Shaping a minibinder for a Burkholderia acetyltransferase

Charged groups, aromatic rings and greasy patches sit close together at this site, much of it on loops. A binder must cover the nonpolar surface while compensating polar groups for the water they lose. The target is a Burkholderia acetyltransferase, annotated as including ribosomal protein N-acetylases. Every structure and binding outcome here comes from computation, not measurement.

Target sequence: MSTPSKIETARLTLRRWQPVDAGALSALHADPDVTAWLARGPMSVDEASDVIARFDAHFDAYGFGPWAVERRADGMLIGVCGLSREVRATHPMAPCVEIMWRQARHAWGHGYVAEAAAAALADGFERIGLGEILAWTADTNLRSQHVMQRLGMQRQPARDFDHPALPEGHALRRHVVYAARAAGLAGA

Starting 65-residue binder: MKKLTKEERIEITRLMGKQPPFGLSQSDAEIIPFLNDEELIKLAQMIAKEPFPEEDKKKLEELTK

Each mutant is built on, and compared with, the current lead, initially the starting binder. Residues belong to the binder unless marked as the target's.

1. Q: What do P20→E + F22→E + M46→W do? A: Predicted affinity holds level, so the lead stays. In the loop after helix 1, E20 finds no steady partner, and E22 gives up the phenylalanine's packing on target A57, H58, A61 and Y62. On helix 3, W46 keeps target P164 and A165 and adds T90, H91 and H163. Gain and loss may cancel.

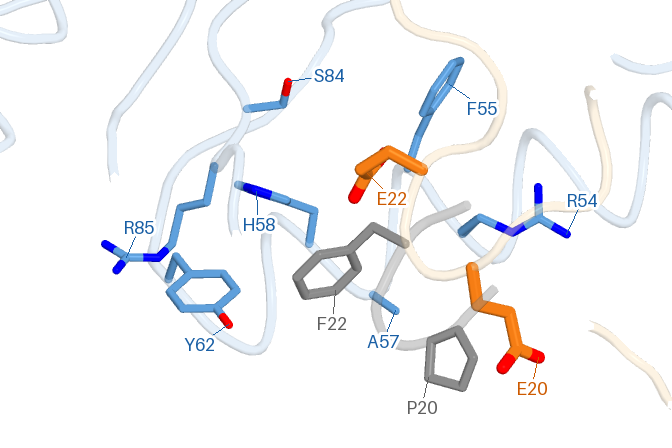
F22→E and P20→E near target R54, H58 and Y62, with old side chains gray, new ones orange and target residues blue. Each close-up shows one of several predicted models, with close polar atoms joined by dashes; the text counts only contacts that most of the models share.

2. Q: How does F22→L + L24→A + I31→F fare? A: It is a poorer predicted binder and is dropped. It removes the ring lying against target H58 and Y62, trims a loop leucine and adds bulk on helix 2 beside target H163. The modelled placement is too uncertain to single out a cause.

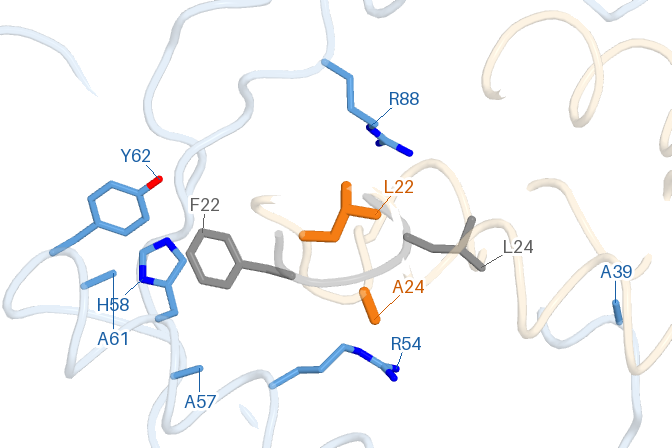
F22→L and L24→A near target H58, Y62 and R88.

3. Q: What about Q26→E, on helix 2? A: The modelled interaction gets weaker, and Q26 stays. The glutamine packs on target M100, whereas the mutant has no reliable placement. Glutamate has nearly the same shape, so the likely cost is putting a charge against a nonpolar side chain.

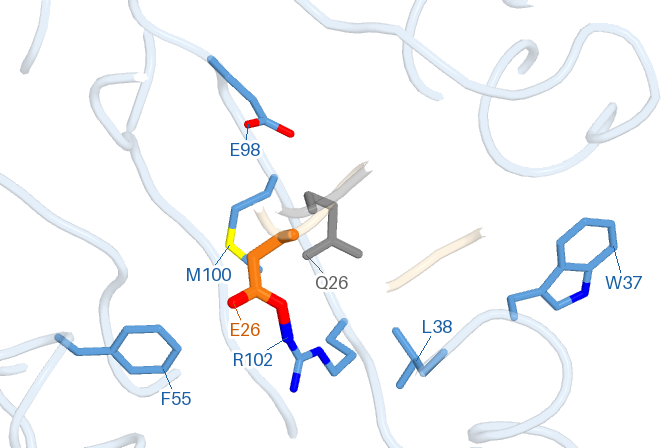
Q26→E near target E98, M100 and R102.

4. Q: What follows from A29→E + I32→A + P33→A on helix 2? A: The prediction scarcely moves, and the lead stands. E29 makes a salt bridge with target R102, but the two new alanines let go of target A39. Lost packing may offset the new charge pair.

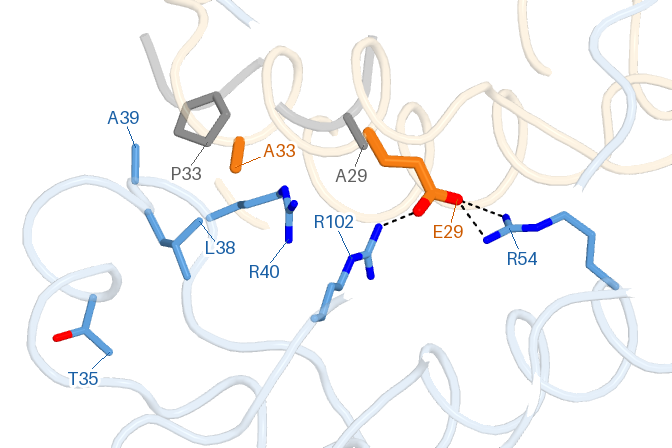
P33→A and A29→E near target L38, A39 and R102.

5. Q: And T13→S + I32→T? A: The mutant ties by the score and is not kept. T13, on helix 1, rests on target R40, while I32 grazes target A39. The mutant's position on the target is uncertain, so contacts cannot explain the tie.

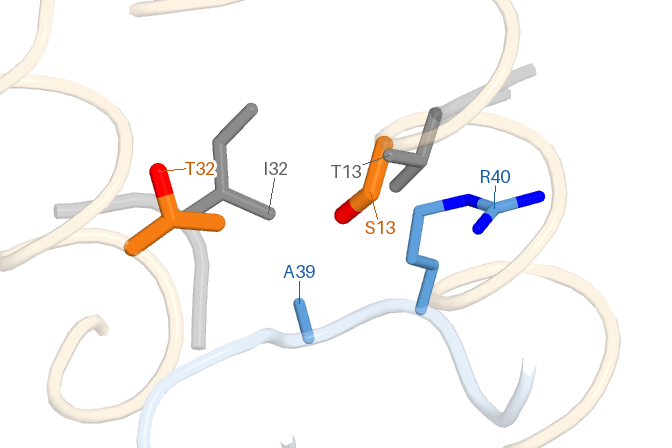
T13→S and I32→T near target A39 and R40.

6. Q: What does S27→E + A29→K do on helix 2? A: Predicted affinity is about unchanged, and so is the lead. E27 preserves the serine's hydrogen bonds to target H91 and W136 and adds one to target H163. K29 only brushes the target, and Q19 loses its hydrogen bond to target R88.

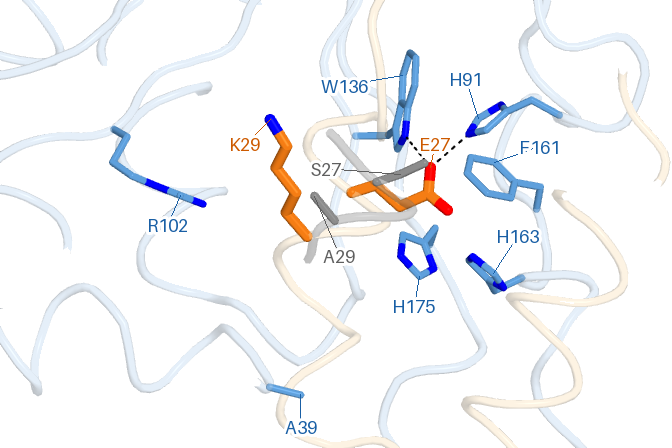
S27→E and A29→K near target H91, R102, W136 and H163.

7. Q: How does I32→T fare alone? A: It draws level in the prediction and is not adopted. Both side chains branch at the beta carbon and only skim target A39, which probably leaves little to gain or lose.

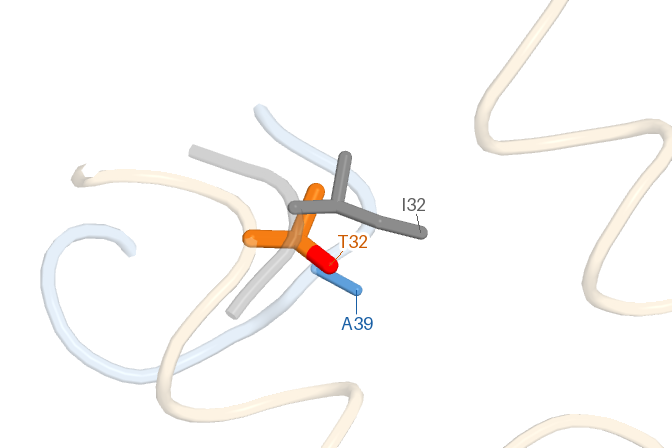
I32→T beside target A39.

8. Q: What happens with Q19→M + I32→T? A: The modelled interaction is about as strong, leaving the lead in place. At the end of helix 1, M19 still packs on target R88 but loses the glutamine's hydrogen bond, which seems dispensable. T32 makes no steady contact.

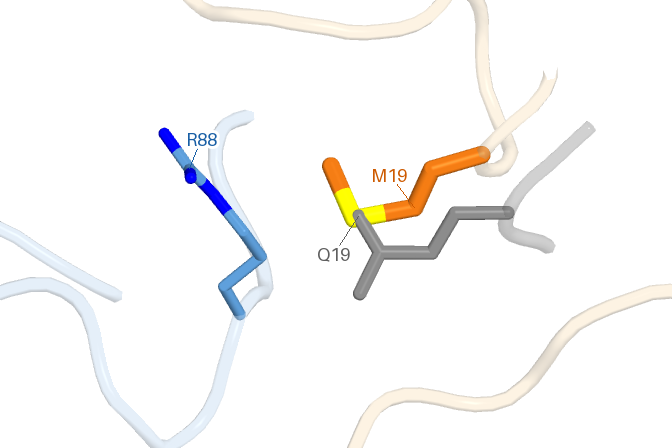
Q19→M beside target R88.

9. Q: What do P20→E + F22→E + L24→F do? A: Predicted affinity rises sharply, and this becomes the current lead. Where proline had no steady partner, E20 forms salt bridges with target R40 and R102 and a backbone hydrogen bond to target R54. E22 packs on target H58 and Y62 and hydrogen-bonds to the latter, while F24 hardly touches the target. Both glutamates appeared in mutant 1 without these bonds, so F24 may help reshape the loop, but no swap earns sole credit.

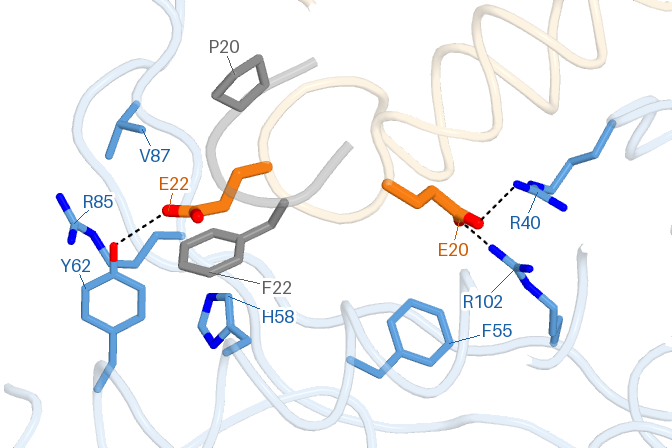
F22→E and P20→E near target R40, H58, Y62 and R102.

10. Q: What about I10→M + E20→D? A: This is a much poorer predicted binder, with no dependable placement, and is discarded. Aspartate keeps the charge but is one carbon shorter, perhaps too short to reach target R40 and R102. Replacing I10, which packs on target P42 from helix 1, could also contribute.

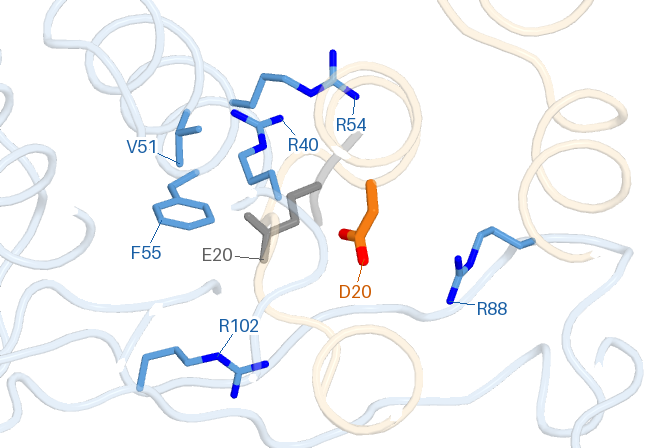
E20→D near target R40, R54 and R102.

11. Q: How does S27→A + K42→L fare? A: It comes out far behind in the prediction and is set aside. Alanine lacks the hydroxyl that bonds to target W136, and leucine replaces a helix 3 lysine packed on target A165. The lost hydrogen bond is a plausible cause, but the swaps are not separated and the modelled complex is unreliable.

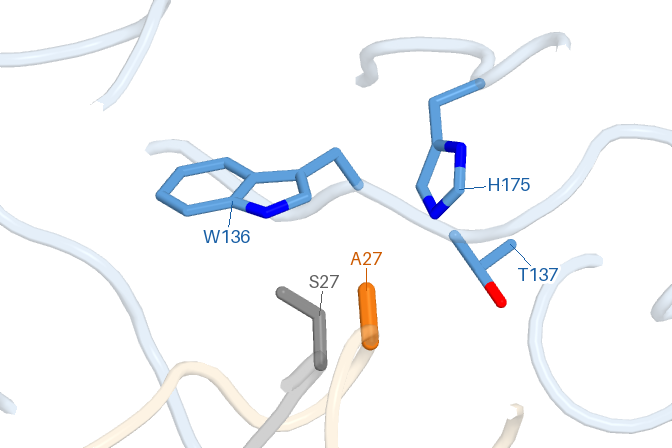
S27→A near target W136, T137 and H175.

12. Q: What does M46→W do alone? A: The modelled interaction gets stronger, and W46 joins the lead. Methionine covers target P164 and A165. Tryptophan also reaches target R88, T90, H91 and H163, with a hydrogen bond to target T90. Its broad ring appears to span two target loops, outweighing contacts lost elsewhere.

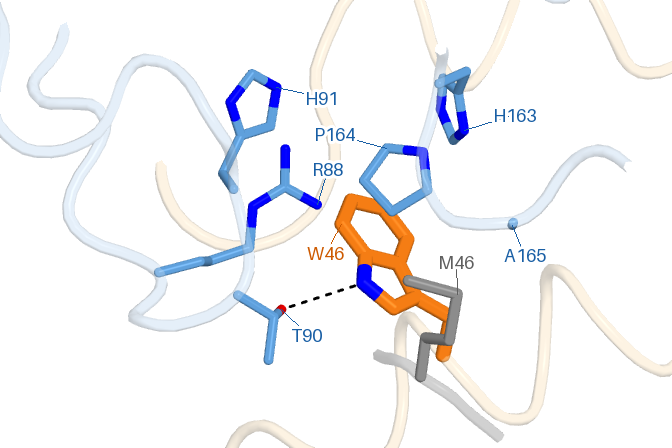
M46→W among target R88, T90, H91, H163, P164 and A165.

13. Q: And E20→F + W46→D? A: Predicted affinity falls steeply, so the lead is retained. Phenylalanine cannot form salt bridges with target R40 and R102, and a small, charged aspartate cannot cover the tryptophan's patch. Either loss could matter, and no trustworthy placement emerges to tell them apart.

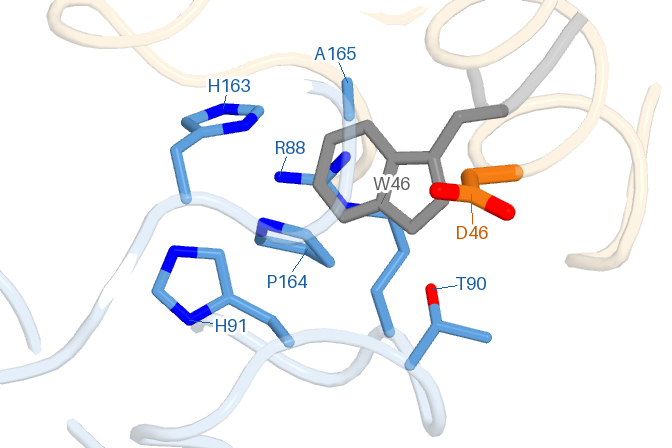
W46→D near target T90, H91, H163 and P164.

14. Q: What follows from R14→P + E30→Y + L43→M? A: The mutant is level by the score and is not kept. On helix 2, Y30 trades hydrogen bonds to target T137 and N141 for packing on target A138 and N141. P14 rests on target E47, which the arginine only grazed, and M43 adds target H163 to A165. The exchanges apparently balance.

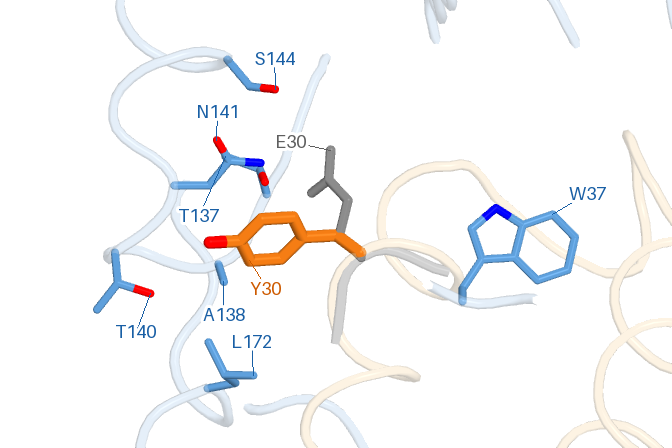
E30→Y near target T137, A138 and N141.

15. Q: How does A29→G + I32→V fare? A: Predicted affinity stays about the same, and neither swap is kept. Glycine loses the alanine's contact with target L38, while valine still packs on target A39. This part of helix 2 seems to tolerate smaller side chains.

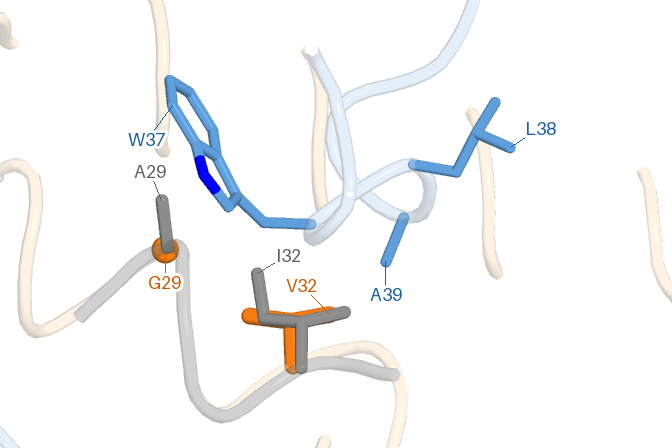
A29→G and I32→V near target L38 and A39.

16. Q: What do E22→L + I31→L + L43→F do? A: The mutant is far inferior by the score and is dropped. L22 leaves target R85 and packs on target R54, F55 and H58. L31 exchanges target L166 for H175, and F43 adds target H163. Meanwhile E20 loses its salt bridge to target R102, and K18 its backbone bond to target R54. A disturbed loop may be responsible, though no swap is isolated.

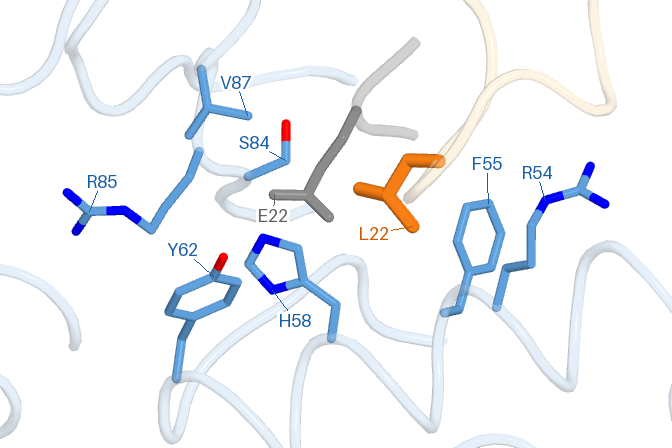
E22→L near target R54, F55, H58 and R85.

17. Q: What happens with I32→T + N36→D? A: It comes out ahead in the prediction and becomes the lead. T32 packs on target A39 as isoleucine did, and loop position 36 has no steady contact before or after. Elsewhere, I10, T13 and Q26 gain packing on target P42, G41 and M100, respectively. I32→T alone was neutral on an earlier lead, and the swapped residues' own contacts do not explain this gain.

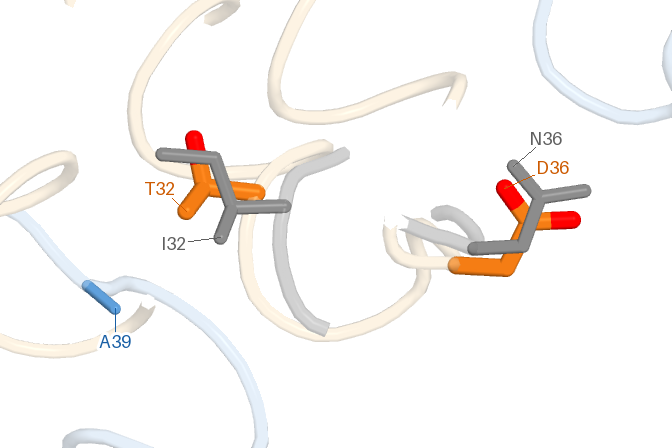
I32→T and N36→D, with target A39.

Mutant 17 is the best overall, a far better predicted binder than the start, with a confidently modelled interface. It carries P20→E + F22→E + L24→F + I32→T + N36→D + M46→W.

Final binder: MKKLTKEERIEITRLMGKQEPEGFSQSDAEITPFLDDEELIKLAQWIAKEPFPEEDKKKLEELTK

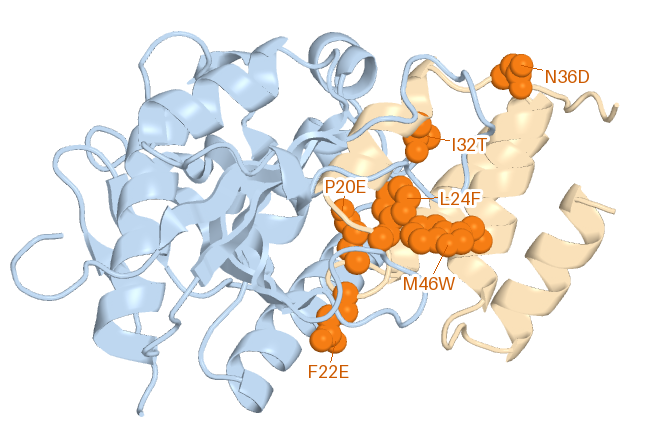
The final complex, with the target pale blue, the binder pale orange and side chains that differ from the start as orange spheres.

What does this target want? The predictions favor an acidic loop facing its arginines, with E20 reaching target R40 and R102 and E22 pairing with target R85, a gain seen in company with F24. At position 46 they favor a broad aromatic side chain over target T90, H91, H163, P164 and A165.

On helix 2, the favored design keeps a neutral Q26 against target M100, a hydrogen-bonding side chain at 27 for target W136, and D28 paired with target R88. Nonpolar I31 lies against target H163, L166 and L172. Positions 29 and 32 appear more forgiving.

The predictions argue against an acid at 26. They also disfavor mutants with a shorter or nonpolar residue at 20, leucine at 22, alanine at 27 or aspartate at 46, although each of these was tried only alongside other swaps.